Mutations in a nanobody designed against a PqqD family chaperone

The target is the HPr-rel-A system PqqD family peptide chaperone from Roseateles: MNGASPRWRSILDQNSPVRQWDGEFLVFNPRNASTHLIGAAAYEVMSALIAARQALTLPELAAQLVGAEAADAAFHAELGQCLEQFEDLGLAESLPA

The starting nanobody, numbered sequentially along its chain, is: QVQLVESGGGLVQAGGSLRLSCAASGSTSSIFAMGWYRQAPGKQREVVATSYSSGITEYADSVKGRFTISRDNDKNTVDLQMNNLKPEDTADYYCRAEGYRRPYDTYDYWGQGTQVTVSS

Computed backbone of the complex, before any changes:
Amino acid sequence: MNGASPRWRSILDQNSPVRQWDGEFLVFNPRNASTHLIGAAAYEVMSALIAARQALTLPELAAQLVGAEAADAAFHAELGQCLEQFEDLGLAESLPA
Amino acid sequence: QVQLVESGGGLVQAGGSLRLSCAASGSTSSIFAMGWYRQAPGKQREVVATSYSSGITEYADSVKGRFTISRDNDKNTVDLQMNNLKPEDTADYYCRAEGYRRPYDTYDYWGQGTQVTVSS
Repeated sequence: MNGASPRWRSILDQNSPVRQWDGEFLVFNPRNASTHLIGAAAYEVMSALIAARQALTLPELAAQLVGAEAADAAFHAELGQCLEQFEDLGLAESLPA
Repeated sequence: QVQLVESGGGLVQAGGSLRLSCAASGSTSSIFAMGWYRQAPGKQREVVATSYSSGITEYADSVKGRFTISRDNDKNTVDLQMNNLKPEDTADYYCRAEGYRRPYDTYDYWGQGTQVTVSS
């Protein structure tokens, strides 16, 4: 891995169904027809990927969510875990650089 | 650190209108939700309306159709337009913002509140 970070993109798009109430969001995985309940903070991560015009590296996504100065190592580590969980659920995918 | 400052409260006749405003300052880049809560004397604090950075909004059933939340992400302000006010809307109104500490750990920020009194 010579300096390339994987890029992340959402499987969902702007037209994907979502239901929300009191800070909880129900999202639909179109590839396997499953539904998932995620919190508002997690949905904000998904929403940033949906709005992106291209796949984002983890540092690019972190900077969009909190600004580069606020995105410390712990933030990056947890963001990576969040993205891997989305991938396990079929809501996001990583792409080679 | 985020500070929230509310304005716009006051006394109004039933059927009237008020517009509340809340400005966030400080380290605001991590904020992904802003909204309004209210608390009447002797009652529990309740959510009135929430606006998320995604553009999604939510309203309490008791205010739907009468209140409108709007957000200016560039200025980190959130406004609540309150129309057709009723005596039961009388309460202290609090601005709330939610932001990331980490993706699985969030902060709540609260303003000092602004009082709304609706006379019959």

All the structures and binding effects described here are computed predictions, not measurements.

1. We begin with S29->N in CDR1, which is predicted to stabilize the complex. The serine hydrogen-bonds to the backbone of target V66, whereas the asparagine only brushes target L65 and V66. These contacts do not explain the gain, but the variant becomes the best design so far.

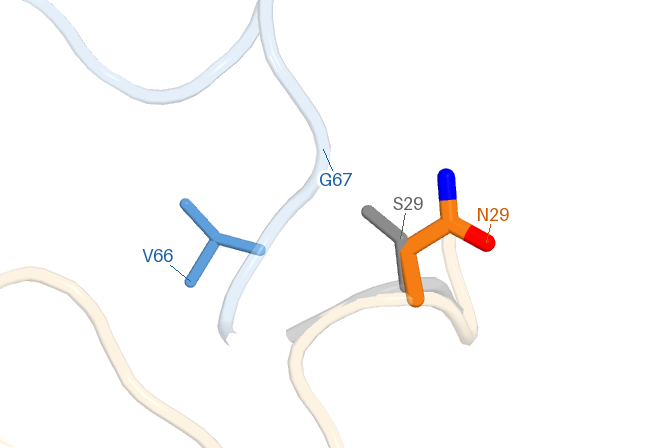
S29->N near target V66 and G67, with the old side chain gray, the new one orange and target residues blue. Here and below, any dashes link polar atoms that lie close in one sampled model; the description keeps to bonds found in a majority of the models.

2. Next, R102->G in CDR3 is predicted to be strongly deleterious. The arginine lies against target A74, F75 and E78 and forms a salt bridge with E78, which glycine cannot replace. Binder Y104 also loses some of its hold on target E78 and C82. In this background, new contacts from binder S54 and P103 apparently cannot compensate.

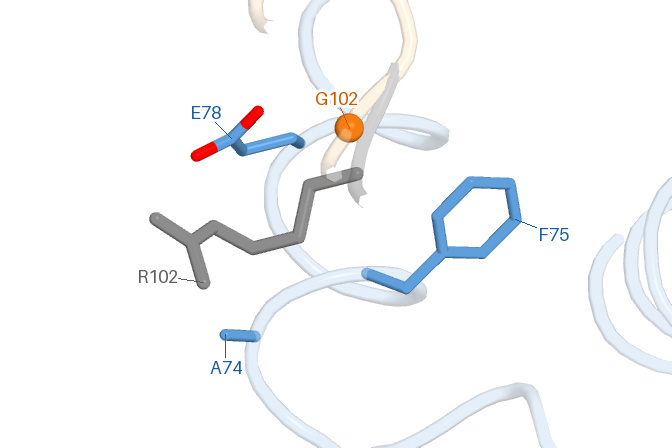
R102->G beside target A74, F75 and E78.

3. With S54->N in CDR2, the prediction is a large destabilization. The serine sits lightly by target Y43, E44 and S47, while the asparagine grazes only Y43. The nanobody shifts, and its I56 comes away from Y43, suggesting little room for a larger side chain here.

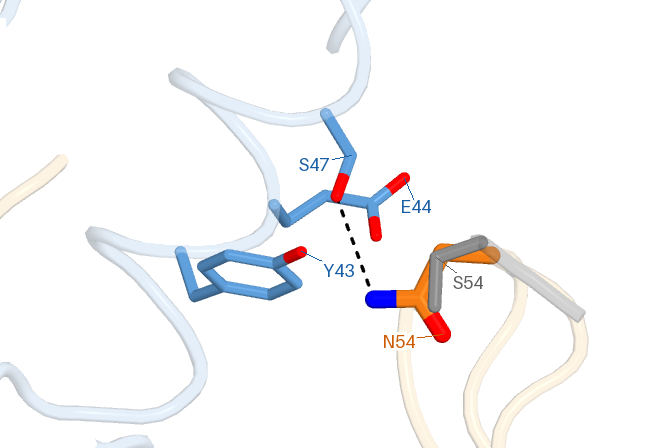
S54->N with target Y43, E44 and S47.

4. D105->T, in CDR3, is predicted to destabilize the complex severely. No reliable binding pose emerges. The aspartate has only a marginal contact with target E78, so the interface offers no clear explanation.

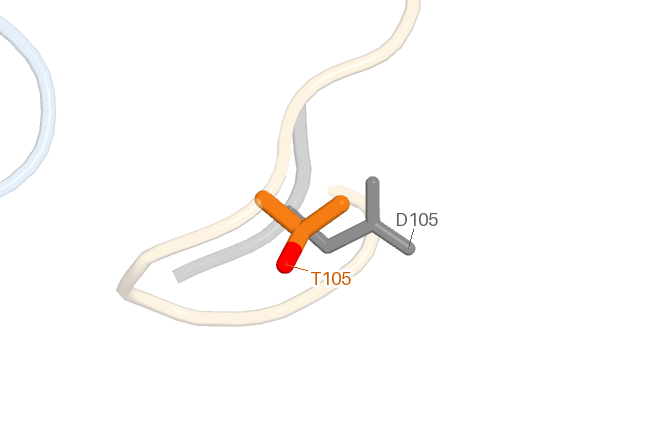
D105->T, with no target residue close enough to be drawn.

5. The CDR3 combination Y100->L + Y104->S + T106->S is predicted to be highly deleterious. It cannot be placed on the target with confidence. Binder Y100 normally nestles among target A41, E44, L65, V66 and F75 and hydrogen-bonds to the A41 backbone. Binder Y104 rests on target E78 and C82, with hydrogen bonds to the C82 backbone and Q85, while T106 is peripheral. Losing both aromatic rings is a plausible cause, though the mutations are not separated.

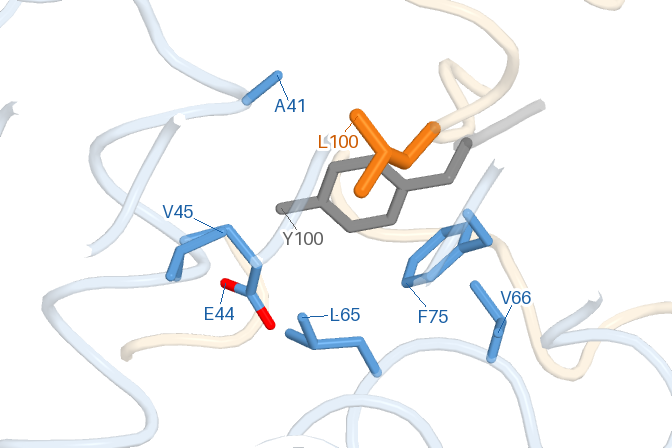
Y100->L, laid onto the earlier design's pose, among target A41, E44, V45, L65, V66 and F75.

6. Back in CDR2, Y52->N is predicted to destabilize the complex greatly. The tyrosine covers target F25 and A40, and the small, polar asparagine merely skims F25, Y43 and E44. Binder S53 gains a hydrogen bond to target E44, but binder T57 loses its backbone bond to target Q20. This nonpolar patch seems to need a broad side chain.

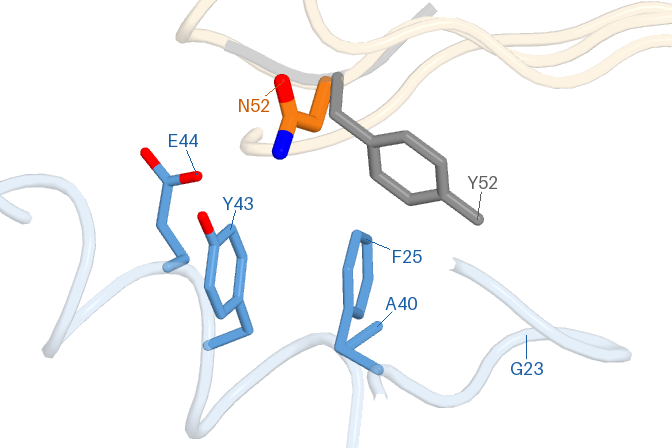
Y52->N near target F25, A40, Y43 and E44.

7. For E58->D + Y100->I + P103->L, we get a strongly deleterious prediction. The pose is uncertain, so we can read only the old contacts. In CDR2, E58 hydrogen-bonds to the backbone of target D22 while sitting near its negative charge, and aspartate keeps that like charge. In CDR3, Y100 loses its ring and hydroxyl, and leucine replaces a rigid proline lying on target F75, E78 and L79. Any of these could contribute.

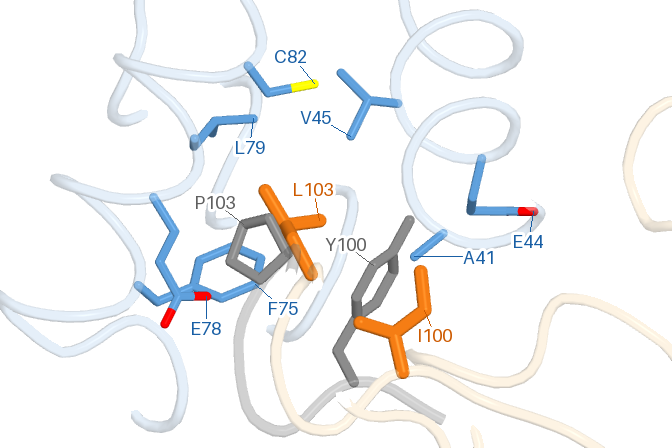
P103->L and Y100->I with target A41, V45, F75, E78, L79 and C82.

8. F32->L + E58->D + Y100->W is predicted to destabilize the complex markedly. Again there is no trustworthy pose. F32, in CDR1, lays its ring over target A40, A41 and E44, and leucine offers less flat surface. Tryptophan at binder position 100 stays aromatic but is bulkier and lacks the hydroxyl. We cannot separate these effects from the shortened acid at 58.

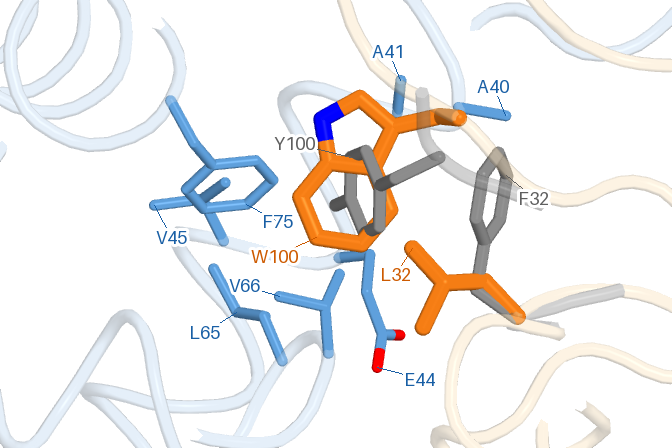
Y100->W and F32->L, laid onto the earlier design's pose, near target A40, A41, E44, V66 and F75.

9. Now N29->T + E58->G + P103->I, spanning all three CDRs, is predicted to be beneficial. Threonine settles against target V66, and glycine removes the negative charge beside target D22. Isoleucine keeps the proline's contacts, reaches target C82, and offers the backbone NH that proline lacks, hydrogen-bonding to target E78. Binder Y52 now bonds to target Q20 as T57 lets go of it, and binder I56 reaches target V18. Better nonpolar fit and less repulsion may both help, and all three mutations enter the best design so far.

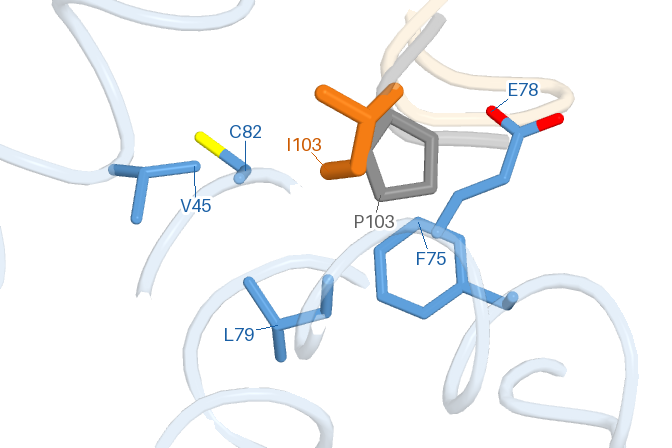
P103->I against target V45, F75, E78, L79 and C82.

10. S30->D + Y104->N + T106->S is predicted to be very deleterious. The modelling yields no dependable arrangement. In CDR1, a charge replaces the serine touching the hydrophobic target V66. In CDR3, asparagine is probably too short to reproduce the tyrosine's reach across target E78, C82 and Q85. As in variant 5, Y104 and T106 change together, so neither can be blamed alone.

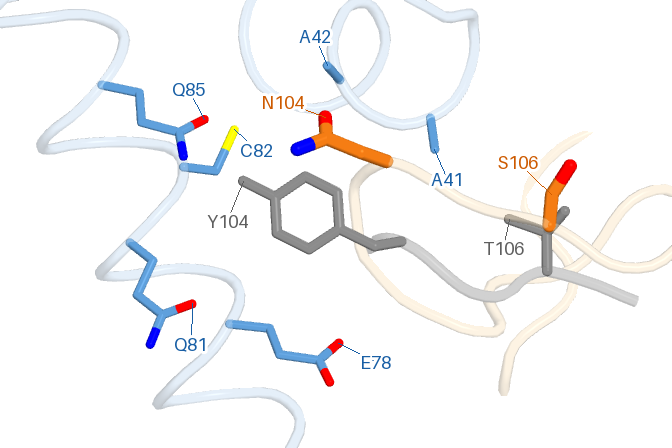
Y104->N and T106->S near target A41, A42, E78, C82 and Q85.

11. A large destabilization is predicted for F32->Y + Y52->D + D105->S. No convincing pose is found. Aspartate at binder position 52 gives up the ring that covers target Q20, F25 and A40, which fits the lesson of variant 6. However, the added hydroxyl at 32, by target A40 and A41, or the change at the marginal position 105 could also matter.

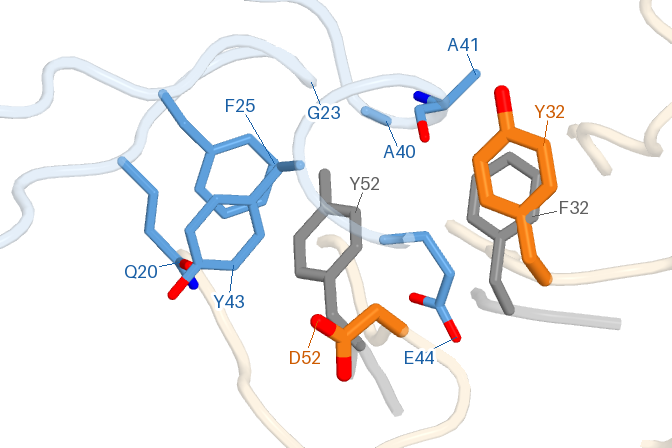
Y52->D and F32->Y with target Q20, F25, A40, A41 and E44.

12. T29->S + I56->L + Y100->W is predicted to be deleterious by a wide margin. Binder positions 29 and 30 both loosen from target V66. In CDR2, leucine keeps target V18 and F25 but loses Q20 and Y43. Tryptophan picks up target E44 while giving up L65 and the hydrogen bond to the A41 backbone. These conservative swaps seem to erode the fit in several places at once.

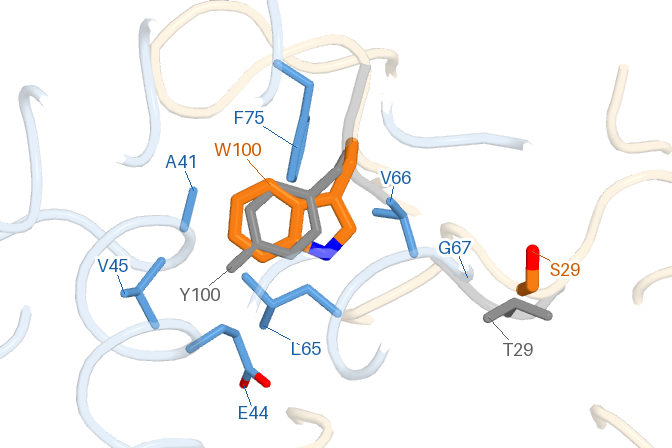
Y100->W and T29->S near target A41, E44, L65, V66 and F75.

13. S53->K + R102->G + D105->T is predicted to stabilize the complex. The CDR2 lysine only grazes target E44 and Q64, and threonine remains marginal by target E78. Glycine gives up the arginine's packing and its salt bridge, which in this background is with target D72. Meanwhile, binder Y100 gains contact with target V45 and a hydrogen bond to its backbone. R102->G and D105->T were each predicted to be strongly deleterious alone in an earlier background, so context matters. Perhaps CDR3 can now settle differently, but no single mutation earns the credit, and all three join the best design so far.

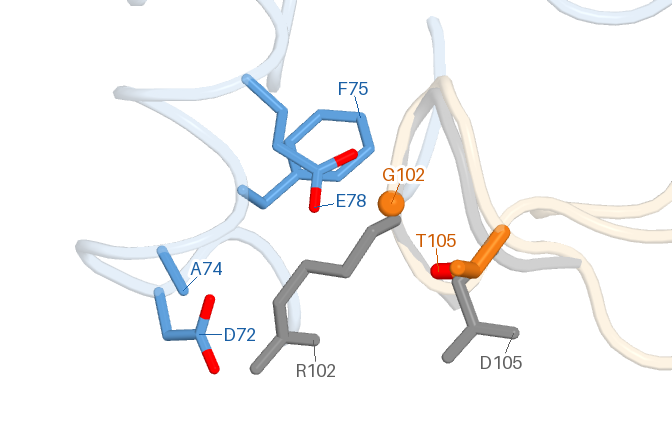
R102->G and D105->T beside target D72, A74, F75 and E78.

14. G58->E + I103->L + Y104->W is predicted to destabilize the complex substantially. Glutamate bonds to the backbone of target W21, D22 and G23, but binder Y52 loses target Q20 and binder I56 loses target V18. Leucine keeps the isoleucine's partners. Tryptophan still lies on target E78 and C82 and reaches A42, yet makes none of the tyrosine's hydrogen bonds. The new contacts apparently fail to offset these losses.

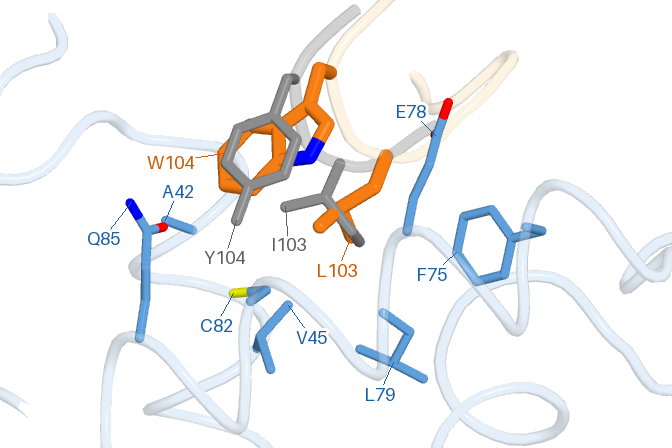
I103->L and Y104->W with target A42, F75, E78, L79, C82 and Q85.

15. On its own, I103->L is predicted to be strongly deleterious. Leucine touches the same target F75, E78, L79 and C82 and keeps the backbone hydrogen bond. The losses lie elsewhere: binder Y100 leaves target V45, and binder S54 loses a hydrogen bond to target E44. Isoleucine's branching close to the backbone may hold CDR3 in a shape that supports these other contacts.

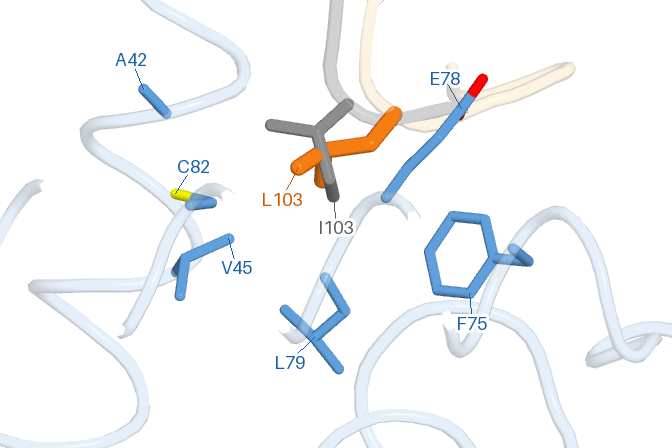
I103->L among target V45, F75, E78, L79 and C82.

16. The prediction for T29->S + F32->L + Y104->W is a major destabilization. Serine trades packing against target V66 for a hydrogen bond to its backbone, and leucine loses target E44. Tryptophan spreads over target E78, Q81, C82 and Q85, but no longer hydrogen-bonds to C82 or Q85. Binder Y100 also parts from target V45. Extra aromatic surface may be a poor substitute for the tyrosine hydroxyl, though this variant does not isolate it.

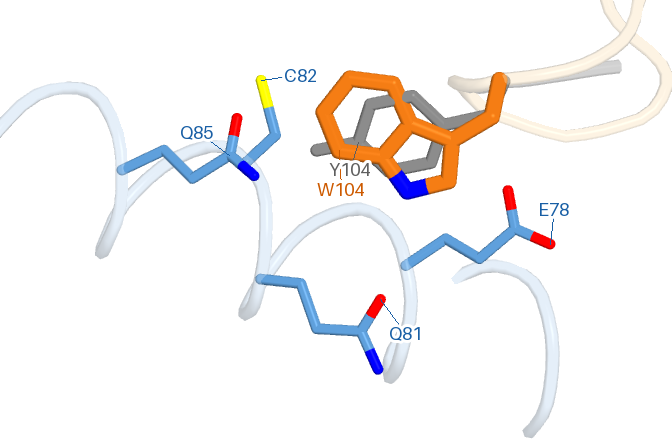
Y104->W over target E78, Q81, C82 and Q85.

17. I103->Q is predicted to be severely deleterious. The nanobody no longer finds a well-defined pose. The isoleucine occupies a largely nonpolar surface formed by target F75, L79 and C82, where a flexible, polar amide would probably lack hydrogen-bonding partners.

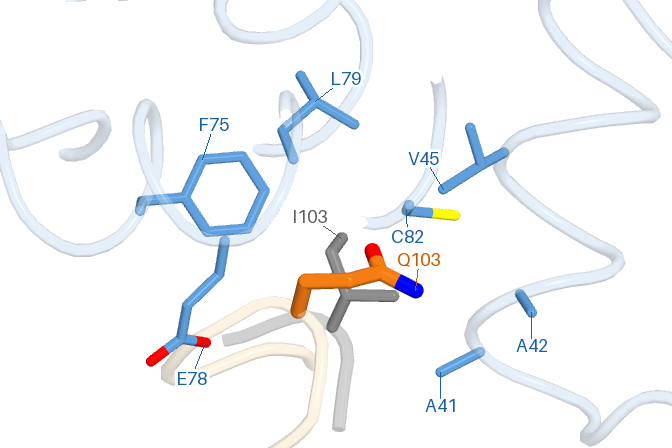
I103->Q near target V45, F75, E78, L79 and C82.

18. S54->D + G58->L + T105->E is predicted to destabilize the complex sharply. Binder S54 hydrogen-bonds to target E44 through both side chain and backbone. Aspartate bonds to target S47 instead and brings a like charge close to E44. Leucine leans on target Q20 while binder Y52 and I56 lose packing against target Q20 and V18, respectively, and glutamate at 105 finds no stable partner. Repulsion and crowding are plausible contributors.

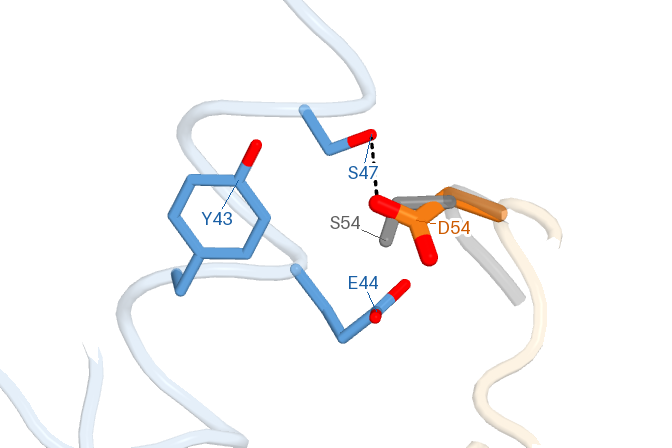
S54->D beside target Y43, E44 and S47.

The best design overall is variant 13, which carries S29->T + S53->K + E58->G + R102->G + P103->I + D105->T. It is predicted to be far more favorable than the starting nanobody, with a confidently modelled interface.

Its sequence is: QVQLVESGGGLVQAGGSLRLSCAASGSTTSIFAMGWYRQAPGKQREVVATSYKSGITGYADSVKGRFTISRDNDKNTVDLQMNNLKPEDTADYYCRAEGYRGIYTTYDYWGQGTQVTVSS

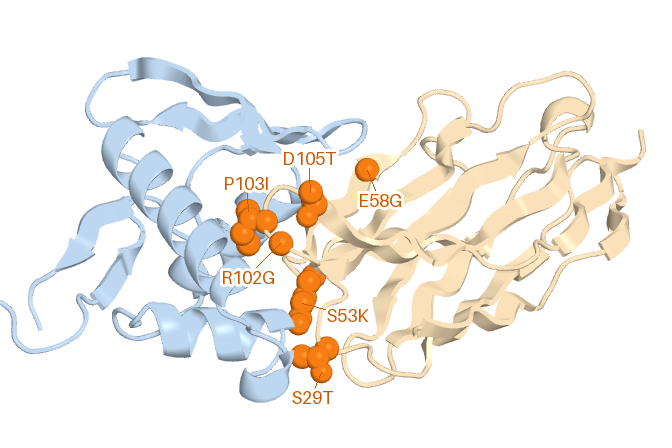
The final complex, with the target pale blue, the binder pale orange and the side chains that differ from the start as orange spheres.

So what does this target want from a binder? In CDR3, the predictions favor isoleucine at 103, against target F75, L79 and C82, where even leucine is a poor substitute. They favor tyrosines that combine packing with hydrogen bonds: Y100 among target A41, V45, L65, V66 and F75, and Y104 along target E78, C82 and Q85. The evidence for these tyrosines comes only from combined mutations.

In CDR2, the predictions favor an aromatic Y52 over target Q20, F25 and A40, a branched I56 by target V18, F25 and Y43, and a small S54 bonding to target E44. Glycine at 58 appears to leave room for those contacts. In CDR1, they favor F32 over target A40 and A41, and small, uncharged residues at 29 and 30 against target V66.

They disfavor acidic side chains near target E44 and possibly D22, polar replacements at binder positions 52 and 103, and variants that shrink the tyrosines or enlarge them to tryptophan. G102 and T105 are favored only in the company of the other retained mutations, so a substitution is best judged in the design that will carry it.